Engineer: The target is an AAA family ATPase from Bacillota, possibly just one domain of it, and the binder is a 63-residue minibinder.

Target sequence: MPLTLFCKSLAYFQKLCNRTTTFTERKENLVLYGGVGTGKTHLATAIGVEACNQGKSVRFYRTAALVNELIEAKNAGRLYKMMHQIEKIDVLICDEWGYIPVSQEGAQLLFQVIAGCYEKQSIIIITTNLEFSKWNSIFHDERLTTAMIDRLVHHSYLLTFTGESYRLKHSYMNL

Starting binder: MKPKVSFEDLEKAYKKGDYKGFLKMLIELEKQDDYELLMKGASLATDTDFMQKAFSALSEERQ

Predicted starting complex, target first:
């Protein structure tokens, strides 16, 4: 994926959709979907930088590490504090979503983060190589998976990376 | 007027482990609409922990 083309397209898209408002002010999530090594993490980083320029707070996690930290926080009796800190962040970036299956406990904790961010209107940006139809194999619970997808993609942009180009889609999904 | 950030500046900050300085330079590039250098600079940070530390430190500074 040529970084140059993507950077121009993202800036152009933001100007076309709203000359004074970025996607971060619209409180819409972003799903960066595509194969390994297609530039998703680099774009997520650049978007985090842009959010910082807009005065937004940003946290960046490898998804598996976030899950491990949540499990550790729960075992240490600090889960509520950690959840509260994450929910206060304007933009949460979860890199490598679905690359490694999580335990059922991990999936439940991750859902609590997503639900809390959704309620606080925090923006969630994920990078993933896993299509939505496969998410139940990672999260182990069909109802939990459906609820998670509903909250992540209800008001979201989906960018698909194909190695030669990418496509931007805006979707509202009721699941 | 701030001096223009160069790729060499980004490389030096990354090699020194100066994650705060690195992120501030990326922020300046975004302010200047230099998205091509911003993305090229972002590709230097192959260590996910580096950027996690950078964003966390900036968020705590602004709280």
């Amino acid at each position: 994926m040529p970084l140059t083309l993507f950077c121009k397209s993202l800036a152009y898209f933001q100007k076309l959709c709203n000359r004074t408002t970025t996607f971060t002010e619209r409180k819409e999530n972003l799903v960066l979907y595509g194969g390994v090594g297609t530039g998703k993490t680099h774009l997520a980083t650049a978007i985090g930088v842009e959010a910082c320029n807009q005065g937004k707070s940003v946290r960046f996690y490898r998804t598996a590490a976030l899950v491990n930290e949540l499990i550790e926080a729960k075992n240490a009796g600090r889960l509520y504090k950690m959840m509260h800190q994450i929910e206060k962040i304007d933009v949460l970036i979860c890199d490598e979503w679905g690359y490694i299956p999580v335990s059922q406990e991990g999936a439940q904790l991750l859902f609590q983060v997503i639900a809390g961010c959704y309620e606080k209107q925090s923006i969630i940006i994920i990078t993933t190589n896993l299509e939505f139809s496969k998410w139940n194999s990672i999260f182990h619970d069909e109802r939990l998976t459906t609820a998670m997808i509903d909250r992540l993609v209800h008001h979201s942009y989906l960018l698909t990376f194909t190695g030669e180009s990418y496509r931007l889609k805006h979707s509202y999904m009721n699941l | 007027m701030k001096p223009k950030v160069s790729f060499e500046d980004l490389e030096k900050a990354y090699k020194k482990g100066d994650y705060k300085g690195f992120l501030k330079m990326l922020i300046e590039l975004e302010k200047q609409d230099d998205y091509e250098l911003l993305m090229k600079g972002a590709s230097l940070a192959t260590d996910t922990d580096f950027m996690q530390k950078a964003f966390s430190a900036l968020s705590e500074e602004r709280q």

Where does it sit?

Analyst: Mainly against the target helix running from His42 to Asn53 and the strand from Val58 to Arg62. These structures and binding effects are model predictions, so experiments might show something different.

Engineer: Does the first step, K16N+S56G, hurt binding?

Analyst: No, it is predicted to help, and both swaps enter the working design. The contacts don't explain why. Binder position 16 has no stable contact before or after, and position 56 only grazes target Val58 and Arg59 either way.

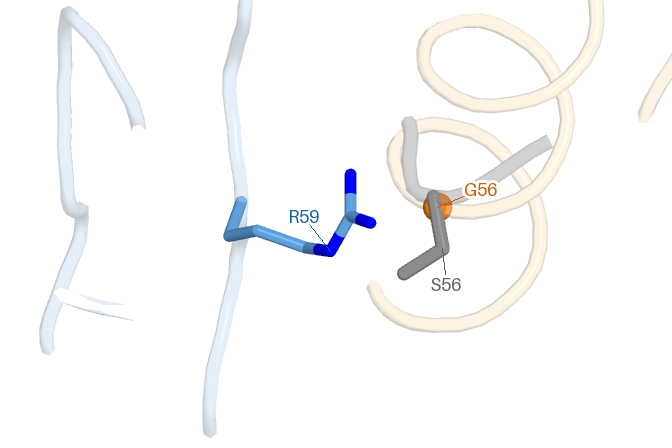
S56G beside target Arg59, with the old side chain gray, the new one orange and target residues blue. Each close-up shows one of several predicted models, with close polar atoms joined by dashes; the description keeps to bonds found in a majority of the models.

Engineer: Is I27V+K40E bad news for binding?

Analyst: Yes, predicted binding worsens, with no reliable pose, so we drop both. Binder Ile27 rests on target Val49, and Lys40 on target Leu3. Valine shortens a hydrophobic side chain and glutamate reverses a charge; either could be responsible.

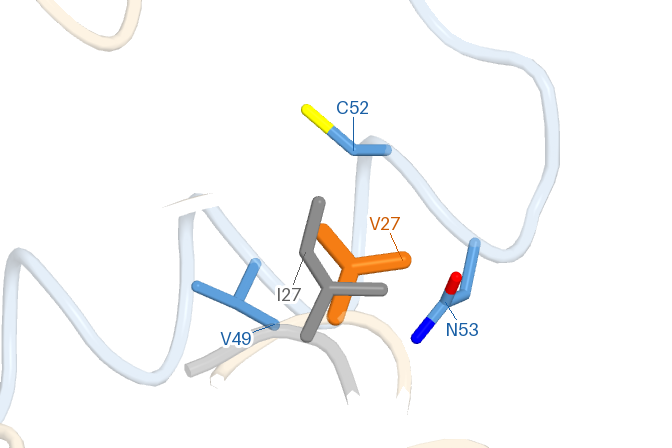
I27V with target Val49, Cys52 and Asn53.

Engineer: Could I27L+M39Q boost affinity?

Analyst: No, it is predicted to reduce binding sharply, and neither swap stays. Leucine changes the branching against target Val49, while glutamine puts a polar group where binder Met39 meets target Phe6 and His42. With no dependable pose, the blame is unassigned.

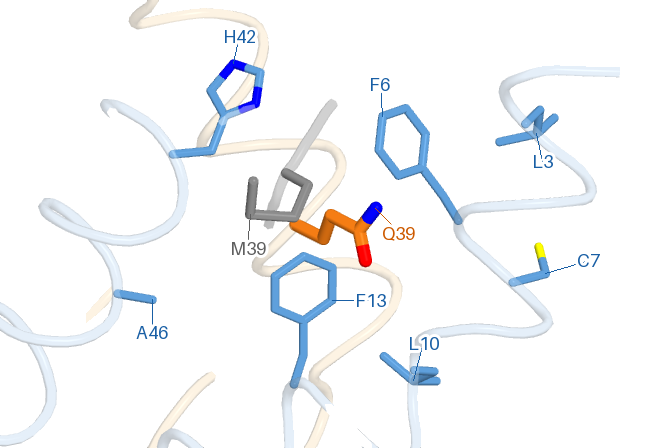
M39Q with nearby target residues, including Phe6, Leu10 and His42.

Engineer: Does Y35L+R62Y make the binder less effective?

Analyst: Yes, less effective in the prediction, and its placement becomes uncertain, so both are discarded. Binder Tyr35 lies on target Leu10, and binder Arg62 hydrogen-bonds to the backbone of target Cys52. Losing the former's ring or the latter's flexible reach might matter.

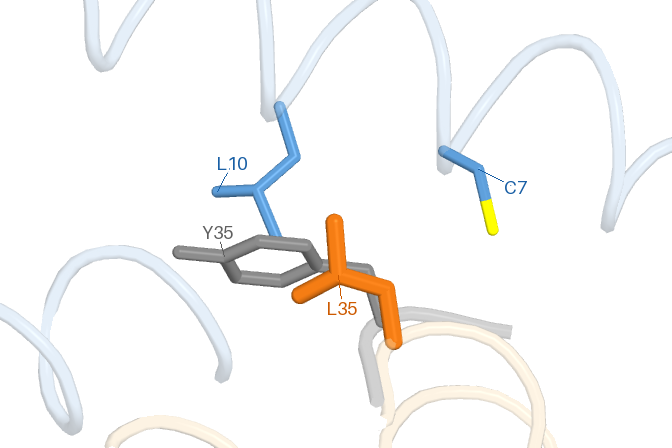
Y35L with target Cys7 and Leu10.

Engineer: What does T48M do to complex formation?

Analyst: It is predicted to be strongly disfavored, with no trustworthy pose. Binder Thr48, in helix 4, touches target Phe60 and Arg62 and hydrogen-bonds to Asp95. Methionine lacks the hydroxyl and may be too long.

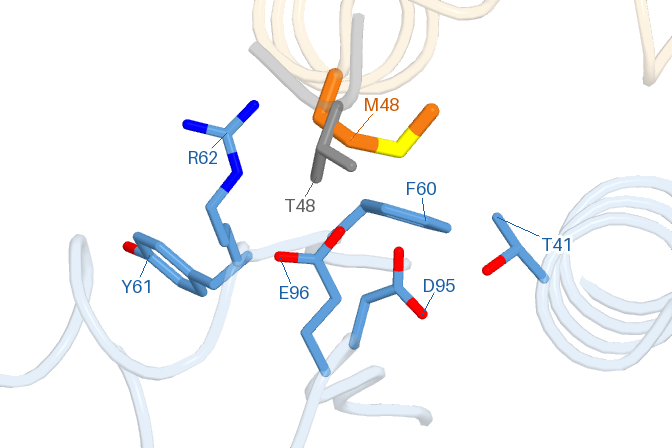
T48M with target residues including Phe60, Arg62 and Asp95.

Engineer: Does T48Y hurt binding?

Analyst: Yes, predicted binding falls steeply, again without a clear pose. Tyrosine has a hydroxyl, but at the far end of a bulky ring. Both replacements suggest limited room here, so Thr48 stays.

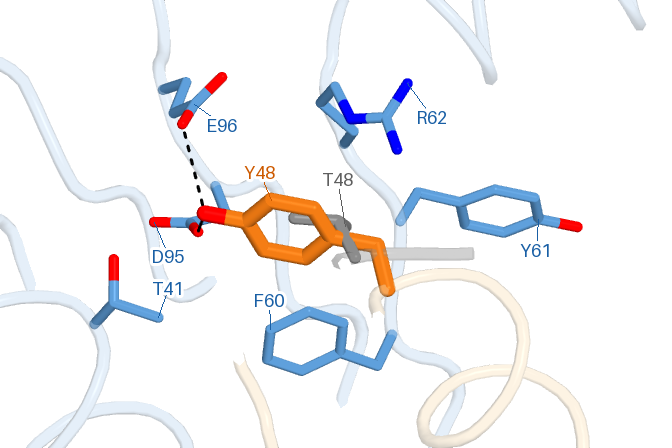
T48Y with target residues including Phe60, Arg62 and Asp95.

Engineer: Is A42I bad news?

Analyst: No, it's very good news for predicted binding, and it joins the working design. Alanine in binder helix 3 touches target His42 and Thr45; isoleucine also reaches Ala46, probably filling spare space with hydrophobic surface.

The surroundings shift too. Binder Ile27 gains target Cys52 but loses a backbone hydrogen bond to Asn53. Binder Met51 meets target Thr45, binder Ser43 now hydrogen-bonds to target His42, and binder Thr48 leaves target Phe60.

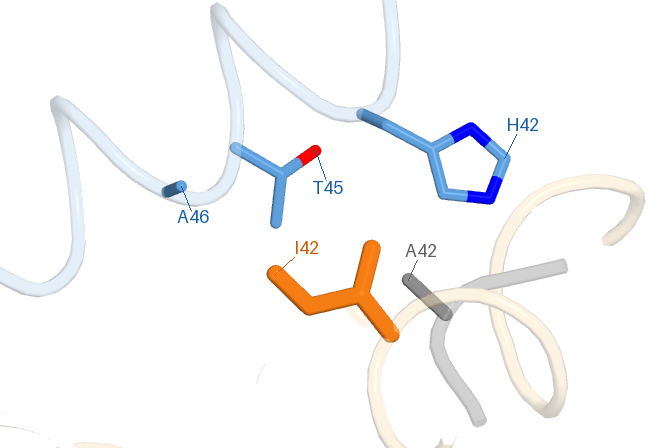
A42I with target His42, Thr45 and Ala46.

Engineer: Could E30K+Q52M boost affinity?

Analyst: No, predicted binding stays about level, so neither is kept. Binder Glu30 sits near the like-charged target Glu50, and lysine makes a salt bridge instead. But methionine at 52 loses glutamine's hydrogen bond to target Glu69 and its contact with Tyr61. The effects may cancel.

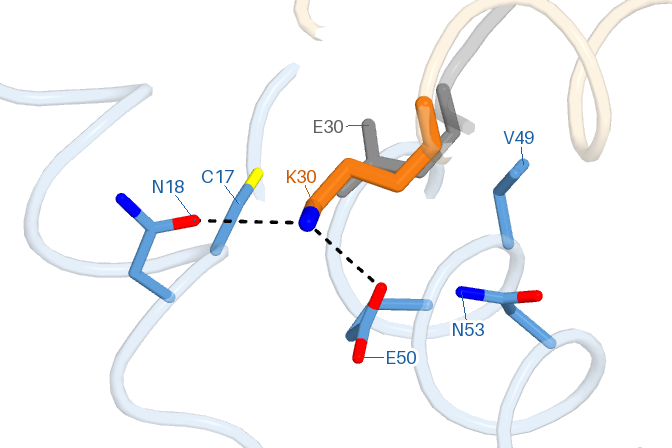
E30K with target residues including Val49, Glu50 and Asn53.

Engineer: Does S43A make the binder less effective?

Analyst: No, it is predicted to be about equally effective, and serine stays. Alanine gives up the hydrogen bond to target His42 and only brushes it, suggesting that bond adds little.

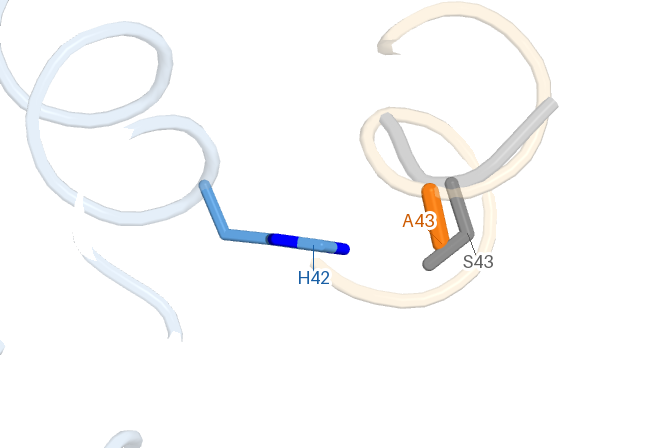
S43A with target His42.

Engineer: What does M39Q+G56E do to complex formation?

Analyst: It is predicted to be largely unaffected, so we keep neither. Binder Gln39 retains target Phe6 and His42, loses Leu10 and Ala46, and adds Leu3 and hydrogen bonds involving the Met1 and His42 backbones. Binder Glu56 settles against target Arg59. The earlier loss with M39Q could therefore reflect I27L, but Ile42 or Glu56 might be compensating here.

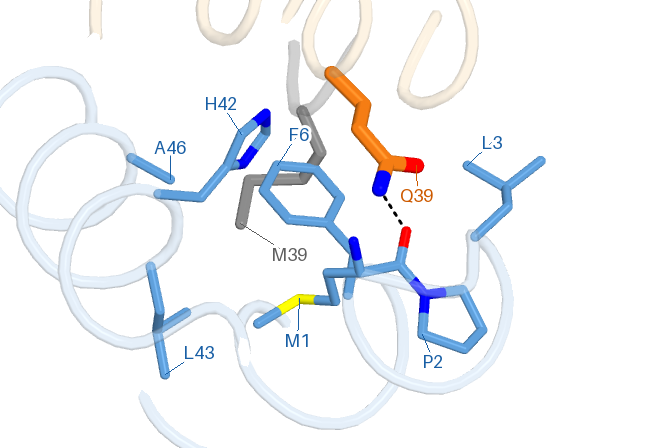
M39Q with target residues including Met1, Leu3, Phe6 and His42.

Engineer: Does T46L hurt binding?

Analyst: No, predicted binding is essentially unchanged, and threonine remains. From this binder loop, leucine adds target Thr41 to the existing His42 contact. Meanwhile binder Met39 loses target Leu10 and binder Gln52 loses its bond to target Glu69, perhaps offsetting that.

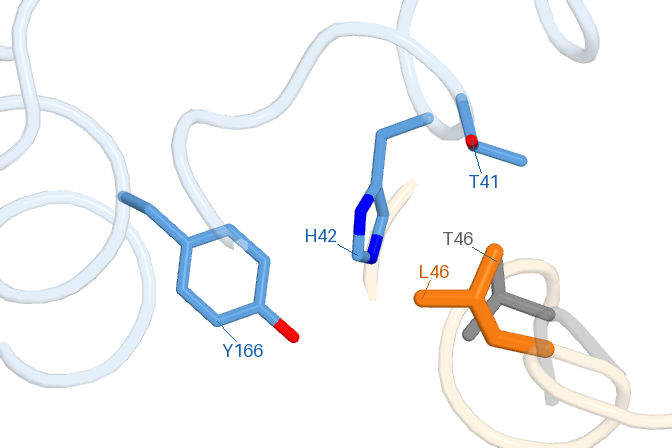
T46L with target Thr41, His42 and Tyr166.

Engineer: Is D47Y bad news?

Analyst: Neither good nor bad by prediction, so it isn't adopted. The binder's loop aspartate has no lasting contact, and tyrosine merely skims target Thr41 and Glu96, probably burying little of its ring.

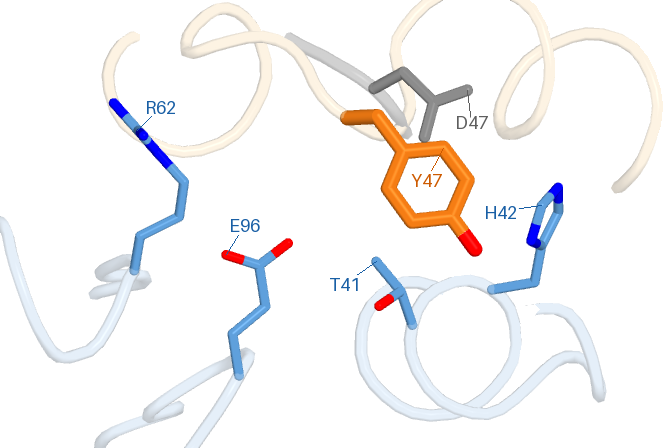
D47Y with target Thr41, His42, Arg62 and Glu96.

Engineer: Could R62M boost affinity?

Analyst: No, binding is expected to stay about level, and arginine remains. Methionine trades hydrogen bonds to the target's Cys52 and Lys56 backbones for packing against Gly55, Lys56 and Ser57. Those bonds look replaceable in this design, though that doesn't show tyrosine would fit.

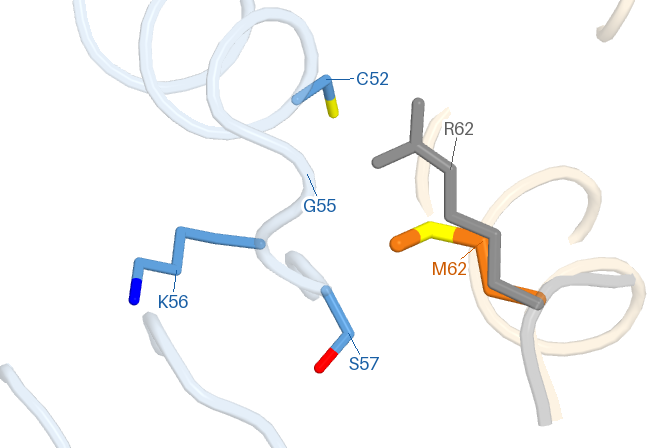
R62M with target Cys52, Gly55, Lys56 and Ser57.

Engineer: Does F55E+L58E make the binder less effective?

Analyst: Yes, far less effective in the prediction, with no credible pose, and both are rejected. Binder Phe55 nestles between the target's helix and strand, against Thr45, Gly48, Val49, Cys52, Val58 and Phe60. Binder Leu58 also covers Cys52. Burying charges on this largely nonpolar patch is probably costly.

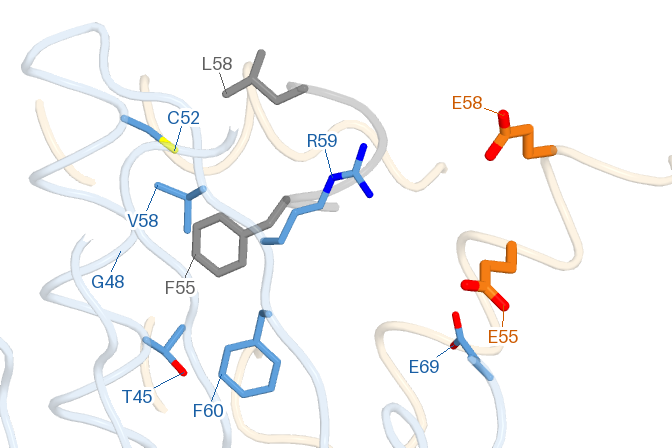
F55E+L58E laid onto the working design's pose, with target residues including Cys52, Val58 and Phe60.

Engineer: What does F55Q+L58D do to complex formation?

Analyst: It is predicted to be strongly disfavored, and the pose is again unresolved, so Phe55 and Leu58 stay. Even neutral glutamine at 55 doesn't rescue a polar pair. The patch seems to need hydrophobic cover, though neither step separates the two positions.

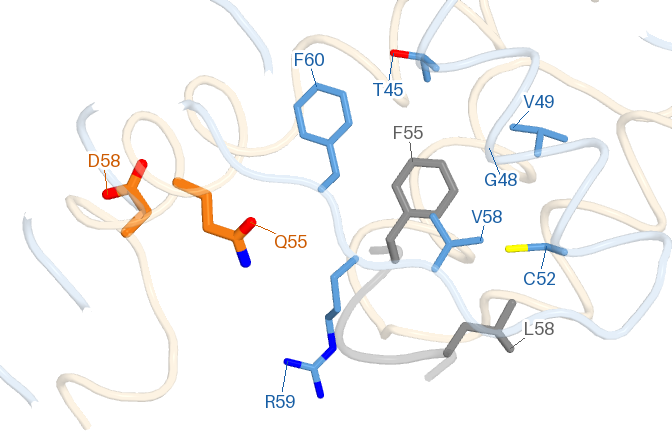
F55Q+L58D laid onto the working design's pose, with target residues including Val49, Cys52 and Phe60.

Engineer: Does E30S+S59N hurt binding?

Analyst: No, it is predicted to help, and both enter the working design. Serine at 30 replaces like-charge proximity to target Glu50 with a hydrogen bond, while asparagine at 59 preserves the bond to the target's Val58 backbone. Relieving repulsion is a plausible cause, but the swaps come together, and lysine at 30 brings no net gain when paired with Q52M.

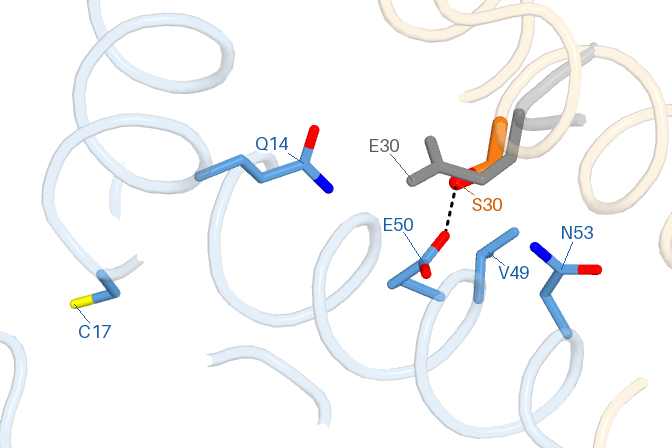
E30S with target residues including Val49, Glu50 and Asn53.

Engineer: Which design is best overall?

Analyst: The one carrying K16N+E30S+A42I+S56G+S59N. It has a confidently modelled interface and is predicted to bind far better than the start.

Final binder: MKPKVSFEDLEKAYKNGDYKGFLKMLIELSKQDDYELLMKGISLATDTDFMQKAFGALNEERQ

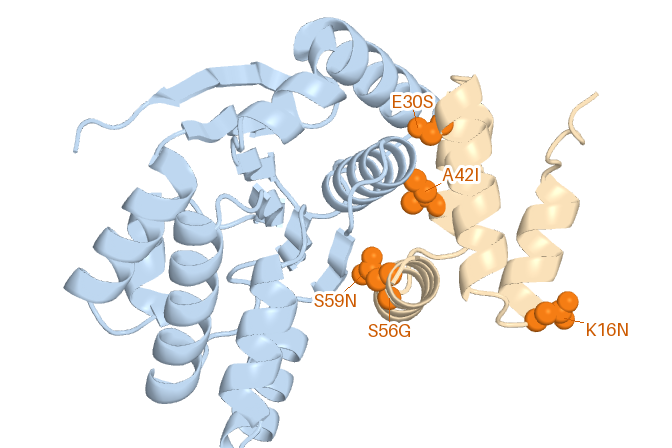
The final complex, with the target pale blue, the binder pale orange and side chains differing from the start as orange spheres.

Engineer: So what does this target want from a binder?

Analyst: The predictions favor hydrophobic packing along its helix and neighboring strand. The clearest case is isoleucine at binder position 42, against target His42, Thr45 and Ala46. Binder Phe55 and Leu58 cover the patch around target Cys52, and Ile27 lies beside them on Val49, though the evidence for these comes from paired swaps.

Around that core, they favor a small neutral hydrogen-bonding residue at binder position 30, facing target Glu50, together with one at 59 that reaches the Val58 backbone. Binder positions 43, 46, 47 and 62 tolerate some change without gain. They argue against a polar or acidic pair at 55 and 58, and against bulk at 48, although those swaps predate Ile42 and Thr48 makes no steady contact in the final model.